Side-chain swaps in a minibinder against Marinobacter diaminopimelate dehydrogenase

This site on Marinobacter diaminopimelate dehydrogenase presents a mixed chemical problem: a strand edge with backbone hydrogen bonds to satisfy, beside a largely nonpolar helical surface dotted with polar and charged side chains. The 67-residue starting binder pairs its second strand with that edge and lays its first helix against the neighbouring surface. Every structure and outcome here is a model's prediction, not a laboratory measurement.

Target sequence: MTDQIRVAIAGYGNLGRGVEASLAQNPDMELICVFSRRDSASVTLLDRKVPVYAMADVEQYQDEVDVMILCGGSKADLPEQGPYLTQFFNTVDSFDTHAKVNEHFAALNDAAQKSGNIALLAAGWDPGLASLNRLFGETILPESNTDTDTQNKQIIECSLALGSNFEFTARVLVAYARAVFRLARSGEIGAKTVFDVAPGLLSPKSPSQLRKELL

Starting binder: SEYVLKEVRLSEPDDDPPLFRALAAQALFLARVLNLRIGETLEVTFTVRRGGRTQIYVFVFERRPPQ

Predicted structure:
């Protein structure tokens, strides 16, 4: 009997490698496999015991994976891969093409509603955690105006220094994969963003632990 | 494991304690979501622009082993 969340990675570039490394830091999660369009012999994982399968074969693993983390490119891969993979899996991505985020949401929502899955999109640094920081800033910090006058506008920019950008995004994706698993178990379906996820769902701690340790 | 506020750097003396506390809390939230390794540090820089004024707040968090 395993308590671990069973995770797969779709696409193994810098982001996929970062996700693999981040999953190893999360004892409540297990990397089951990686899917790639490249020949499996040409893909070398950090943990060599984890199998690499062809992207074309994803459907065979539907019952073995709780959440799929999509590590493909936002322009070249995710518009097609997202809706396709969500037919079989709960998914999380770090889609970052701002001008097309509503289109991506609509396509994911259609696929996720039809399949009974969750597709959590844009769960990286920016968009993602930075979007939450902006929301928190706007709601907690006074800001003044309803007009175009920038004199009253407050702008809060946030930057982080920790390894590479892929390392940031990978850690965020893994935290939100935990949230996706929990939301799916509660019966949620459809497309979601970071704005739809209670912060407590990101933590491996129980609600009781969070109340005791963080309040 | 504990997240410790190791360092704070400000471009100007703090003249808005509620803002300072809100930004520190946001920085801590980021450190927790990023799940730092033991001994790893996260530097979070907020640049706040309002009324032609720019203020920079830097928070450095480190994850330390539990005592």
């Amino acid at each position: 009997m395993t308590d671990q969340i069973r995770v797969a990675i779709a696409g193994y570039g810098n982001l996929g490698r970062g996700v693999e490394a981040s999953l190893a830091q999360n004892p409540d999660m297990e990397l089951i496999c990686v899917f790639s369009r490249r020949d499996s012999a040409s893909v070398t994982l950090l943990d060599r015991k984890v199998p690499v399968y062809a992207m074309a074969d994803v459907e065979q693993y539907q019952d073995e994976v709780d959440v799929m983390i999509l590590c493909g490119g936002s322009k070249a891969d995710l518009p097609e891969q997202g809706p396709y993979l969500t037919q079989f899996f709960n998914t999380v991505d770090s889609f970052d093409t701002h001008a097309k985020v509503n289109e991506h949401f609509a396509a994911l929502n259609d696929a996720a509603q039809k399949s009974g899955n969750i597709a959590l999109l844009a769960a990286g640094w920016d968009p993602g955690l930075a979007s939450l920081n902006r929301l928190f800033g706007e709601t907690i910090l006074p800001e003044s105006n309803t007009d175009t006058d920038t004199q009253n506008k407050q702008i809060i920019e946030c930057s982080l220094a920790l390894g590479s950008n892929f390392e940031f995004t990978a850690r965020v994706l893994v935290a939100y994969a935990r949230a996706v698993f929990r939301l799916a178990r509660s019966g949620e379906i459809g497309a979601k963003t970071v704005f739809d996820v209670a912060p407590g769902l990101l933590s491996p701690k129980s609600p009781s632990q969070l109340r005791k340790e963080l309040l | 494991s504990e997240y410790v506020l190791k360092e704070v750097r400000l471009s100007e003396p703090d003249d808005d304690p509620p803002l300072f506390r809100a930004l520190a809390a946001q920085a801590l939230f980021l450190a927790r979501v990023l799940n730092l390794r033991i001994g790893e540090t996260l530097e979070v820089t907020f640049t706040v622009r309002r009324g032609g004024r720019t203020q920079i707040y830097v928070f450095v968090f480190e994850r330390r082993p539990p005592q």

Each mutant carries one swap in the binder and is compared with the parent, the best design so far.

1. Re: F46W, the mutant is predicted to bind far more tightly. On the binder's strand, F46 rests against target I156 and C158. The larger indole keeps both and also reaches target F136, plausibly filling space between the target's strand and helix. Elsewhere, binder Q26 gains a hydrogen bond to target N133, while binder R37 loses its salt bridge to target E167. This mutant becomes the parent.

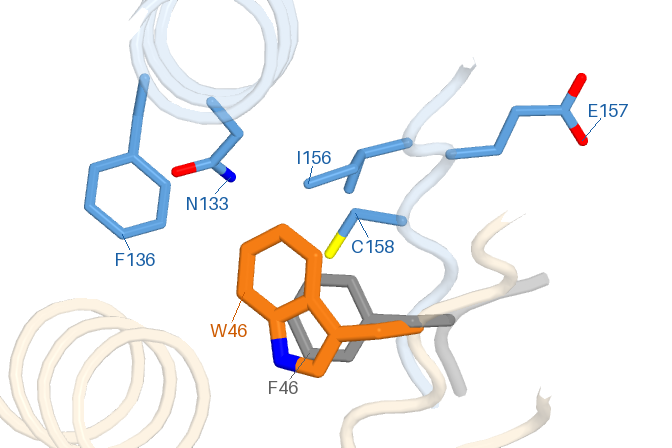
F46W beside target F136, I156 and C158, with the old side chain gray, the new one orange and target residues blue. Throughout, dashed lines are the polar contacts of just the one model drawn; the description keeps to bonds found in a majority of the models.

2. Given F29R, the mutant is expected to fall far short of the parent. F29, on the binder's helix, sits against target P199 and L202. With arginine the model finds no reliable placement for the binder, probably because a charged group is a poor partner for this nonpolar patch.

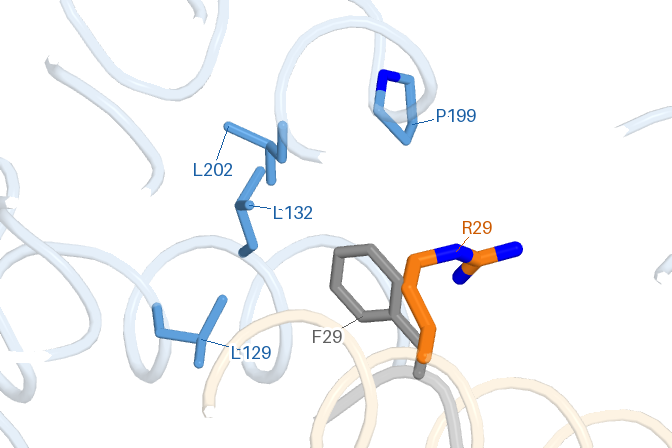
F29R with target L129, P199 and L202.

3. The model says R37E greatly weakens the interface. In the parent, loop residue R37 hydrogen-bonds to target Q25 and lies near the like-charged target R171. Glutamate might seem to relieve that repulsion, yet no convincing complex emerges. One possible cause is a new repulsion from target E167, the arginine's partner in the starting design.

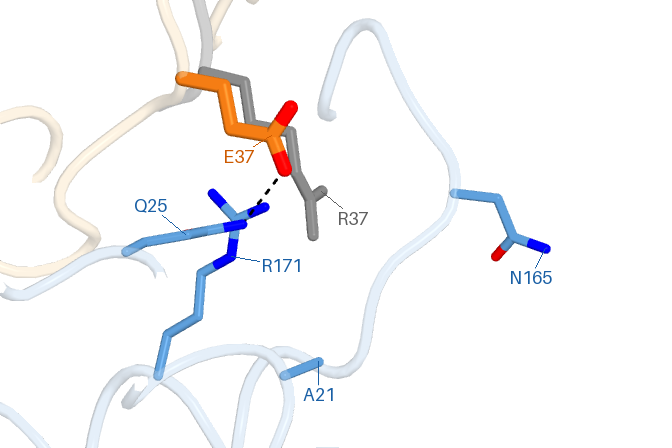
R37E with target Q25 and R171.

4. Re: R37V, predicted binding is about the same as the parent's. Valine gives up the hydrogen bond to target Q25 and only grazes target R171, while binder V48 picks up target L141. Neither that hydrogen bond nor the positive charge seems essential, which points to the added acid as the trouble with R37E. The parent keeps R37.

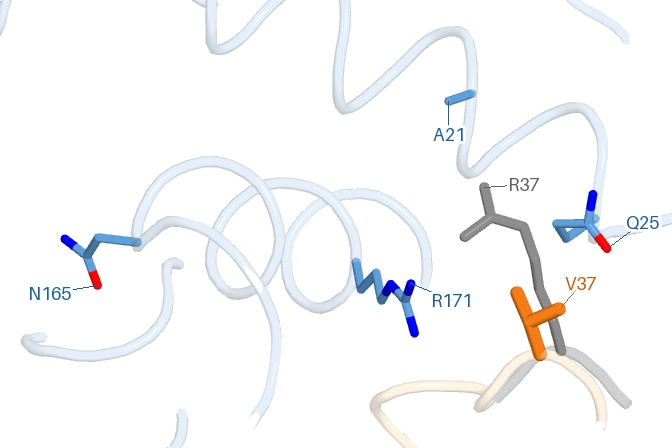
R37V with target A21, Q25 and R171.

5. Given L36I, binding is expected to fall far below the parent's. Binder L36, in the loop, only brushes target L162 and R171, yet its isomer leaves the binder without a dependable pose. The contacts do not explain this, though branching next to the backbone might distort the loop.

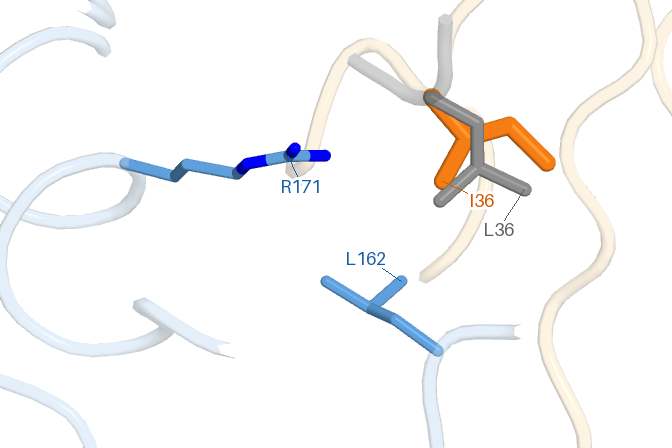
L36I with target L162 and R171.

6. The model says L42N weakens the interface severely. L42, on the binder's strand, nestles against target L160 and L162, and the asparagine mutant cannot be placed with confidence. A small amide between leucines likely sheds water without gaining a hydrogen-bond partner in return.

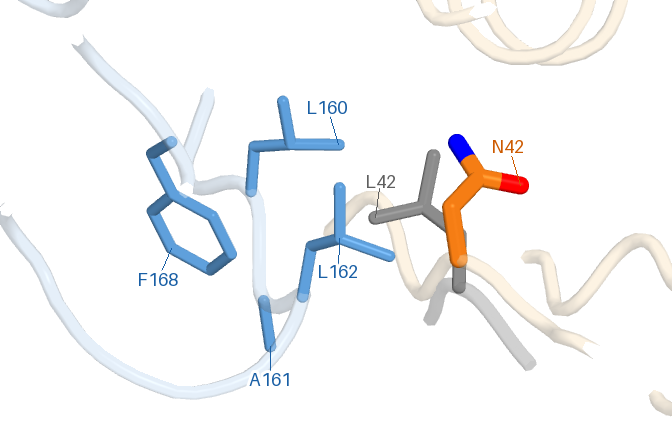
L42N with target L160, L162 and F168.

7. Re: R50W, the mutant is predicted to bind much as the parent does. At the far end of the binder's paired strand, R50 lies against target Q154, whereas tryptophan lies against target K153. Binder D15 and D16 gain salt bridges to that lysine, and binder W46 shifts from target I156 to I155. The rearrangement brings no clear net benefit, so R50 stays.

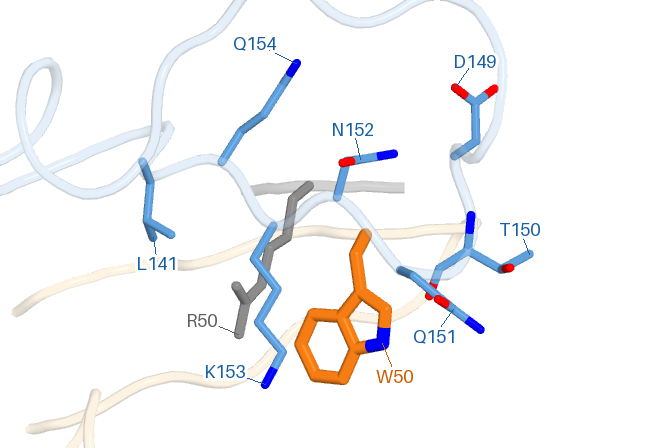
R50W with target K153 and Q154.

8. Given R50L, the mutant is expected to bind far worse than the parent. Where arginine leans on target Q154, leucine yields no trustworthy pose. Lost charge alone cannot be the reason, since tryptophan is tolerated, and the contacts leave the difference unexplained.

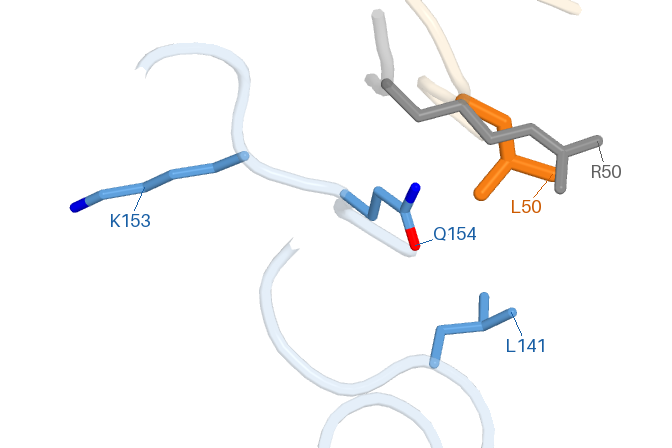
R50L with target L141, K153 and Q154.

9. The model says E40I sharply weakens the interface. E40, on the binder's strand, touches target L162 and forms a salt bridge with target R171. With isoleucine the binder's placement becomes uncertain. A hydrocarbon could still meet the leucine but cannot pair with the arginine, so the salt bridge is the likely loss.

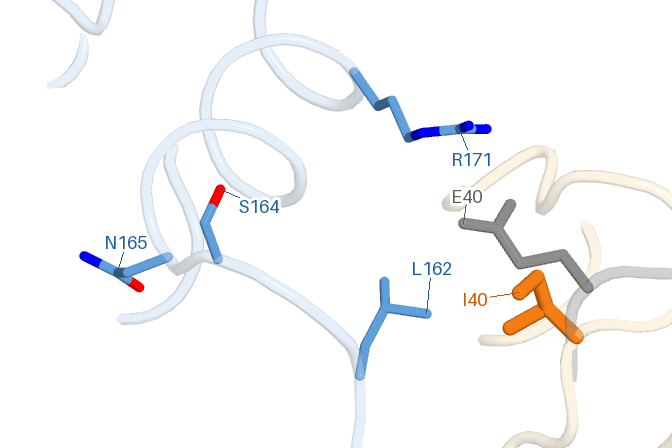
E40I with target L162 and R171.

10. Re: T47I, computed binding is essentially unchanged. Both residues make the same backbone-to-backbone hydrogen bond with target E157. This strand position seems to work through its main chain, and both beta-branched side chains suit a strand. The parent keeps T47.

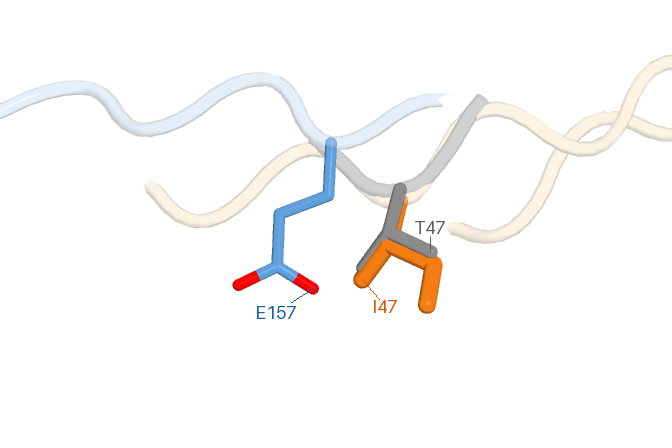
T47I with target E157.

11. Given F29L, the mutant is expected to trail the parent by a wide margin. Leucine is still hydrophobic, but once the ring against target P199 and L202 is gone, the model settles on no clear binding mode. Taken with F29R, this suggests that the patch needs phenylalanine's size or flat shape as well as its nonpolar character.

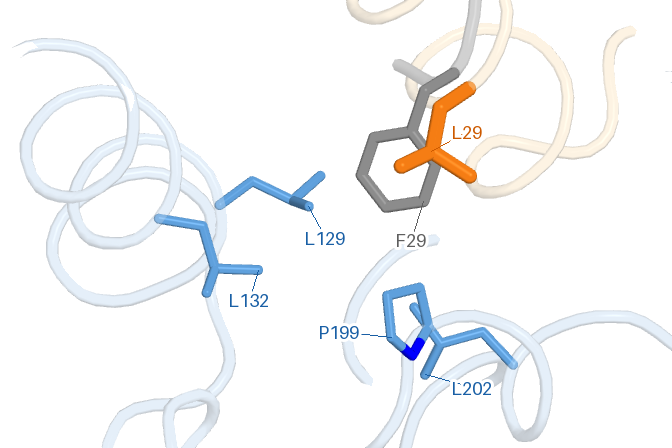
F29L with target L132, P199 and L202.

12. The model says L30N strengthens the interface. L30, on the binder's helix, presses against target L129 and N133. Asparagine keeps the first contact, turns the second into a hydrogen bond and also touches target L160, while binder L34 gains contact with target L129. The amide probably pays its way by giving target N133 a polar partner. The parent now carries F46W and L30N.

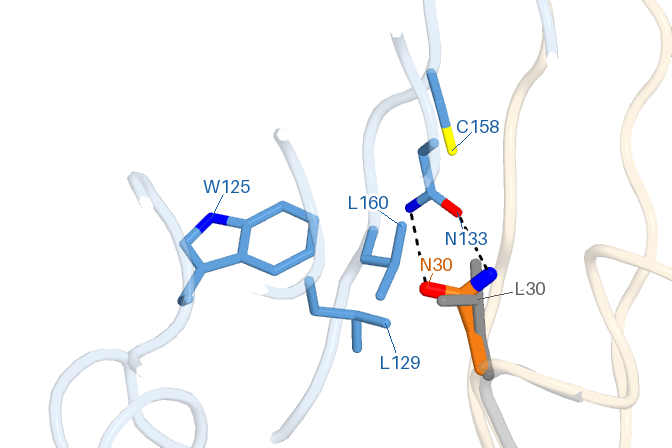
L30N with target L129, N133 and L160.

13. Re: L19K, the mutant is predicted to bind more loosely. L19, on the binder's helix, rests on target I140. Lysine moves to target L141 and hydrogen-bonds to target Q154, and binder L23 and V48 gain contacts too. These additions apparently fail to repay the lost hydrophobic contact and the cost of bringing a charge against nonpolar surface.

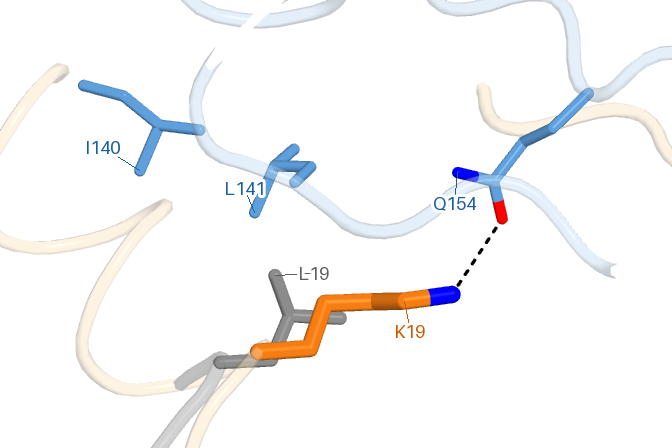
L19K with target I140, L141 and Q154.

14. Given V48I, the mutant is expected to roughly equal the parent. The strand residue keeps its contact with target I156, and the extra carbon extends it to target L141. There seems to be room for the larger side chain but little reward, so V48 stays.

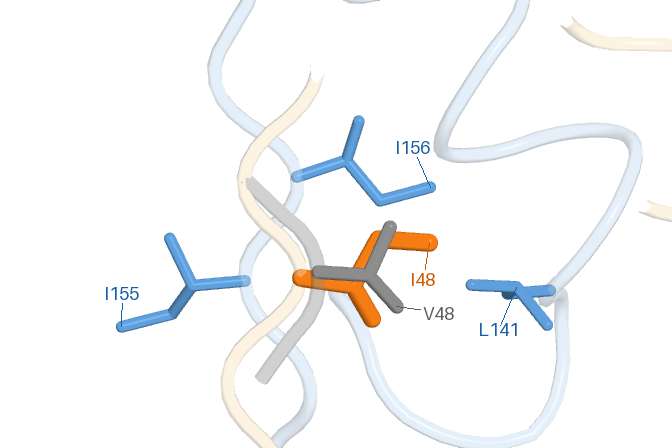
V48I with target L141 and I156.

15. The model says L42Y weakens the interface. Tyrosine trades leucine's contact with target L160 for one with target W125. Binder A22 gains target F136, but binder N30, R37 and W46 lose their packing against target L160, Q25 and F136, respectively. Such scattered losses suggest that the bulky ring nudges the binder out of position.

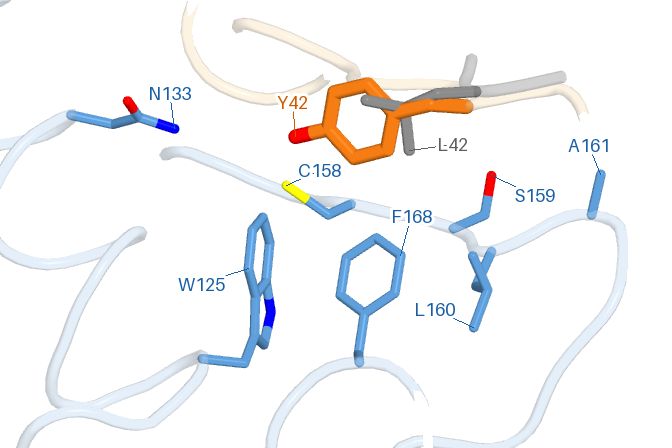
L42Y with target W125, L160 and F168.

16. Re: R32Y, predicted binding is weaker than the parent's. R32, on the binder's helix, hardly reaches target K205 and L214, whereas tyrosine settles against that leucine. The closer contact does not account for the decline; arginine may simply suit this peripheral position better.

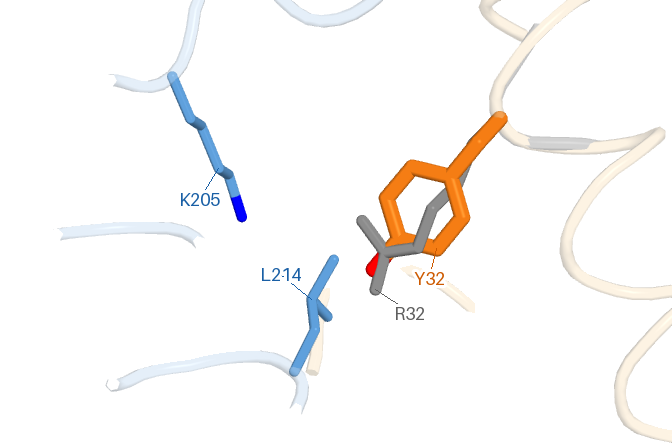
R32Y with target K205 and L214.

17. Given N30I, the mutant is expected to fall short of the parent. Isoleucine still touches target N133 and L160, but the hydrogen bond disappears, and both it and binder L34 lose contact with target L129. Leucine and isoleucine now both rank below asparagine here, supporting the idea that the polar pairing matters.

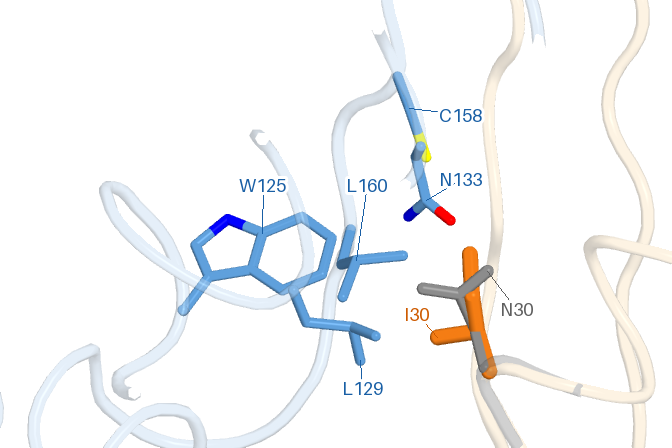
N30I with target L129, N133 and L160.

18. The model says R37Q leaves the interface about as strong as before. Glutamine keeps the contact with target Q25 and removes the like charge near target R171. As with valine, a neutral residue is tolerated without evident gain, and the swap is not carried forward.

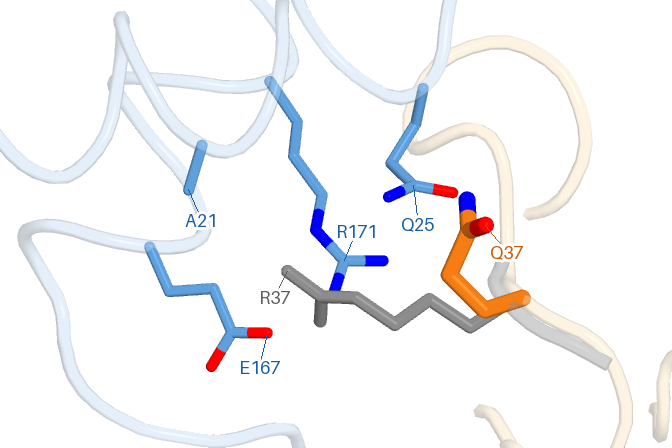
R37Q with target Q25, E167 and R171.

The best design overall carries F46W and L30N. It is predicted to bind far better than the starting binder, and its interface is modelled with confidence.

Final binder: SEYVLKEVRLSEPDDDPPLFRALAAQALFNARVLNLRIGETLEVTWTVRRGGRTQIYVFVFERRPPQ

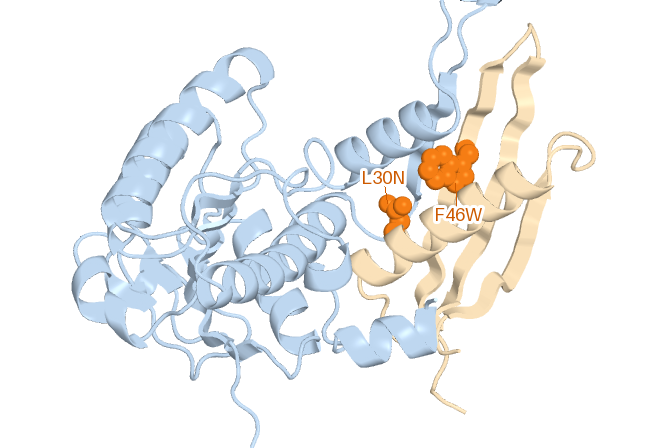
The final complex, with the target pale blue, the binder pale orange and the changed side chains, W46 and N30, as orange spheres.

For this target, the predictions favor a binder whose strand pairs with the target's edge, here through backbone hydrogen bonds from binder E43, T45, T47 and R49 to target A161, S159, E157 and I155. Along that strand, they favor a large aromatic at binder position 46 to span target F136, I156 and C158, a leucine at 42 against target L160, and an acid at 40 to pair with target R171. On the binder's helix, they favor phenylalanine at 29 against target P199 and L202, a small amide at 30 for target N133, and leucine at 19 beside target I140.

Binder positions 47 and 48 tolerate isoleucine, and 37 tolerates valine or glutamine. The predictions argue against an acid at 37, a hydrocarbon side chain at 30 or 40, asparagine or tyrosine at 42, lysine at 19, and loss of the ring at 29. They also favor leaving binder R32, L36 and R50 alone, since swaps there can cost more than their modest contacts suggest.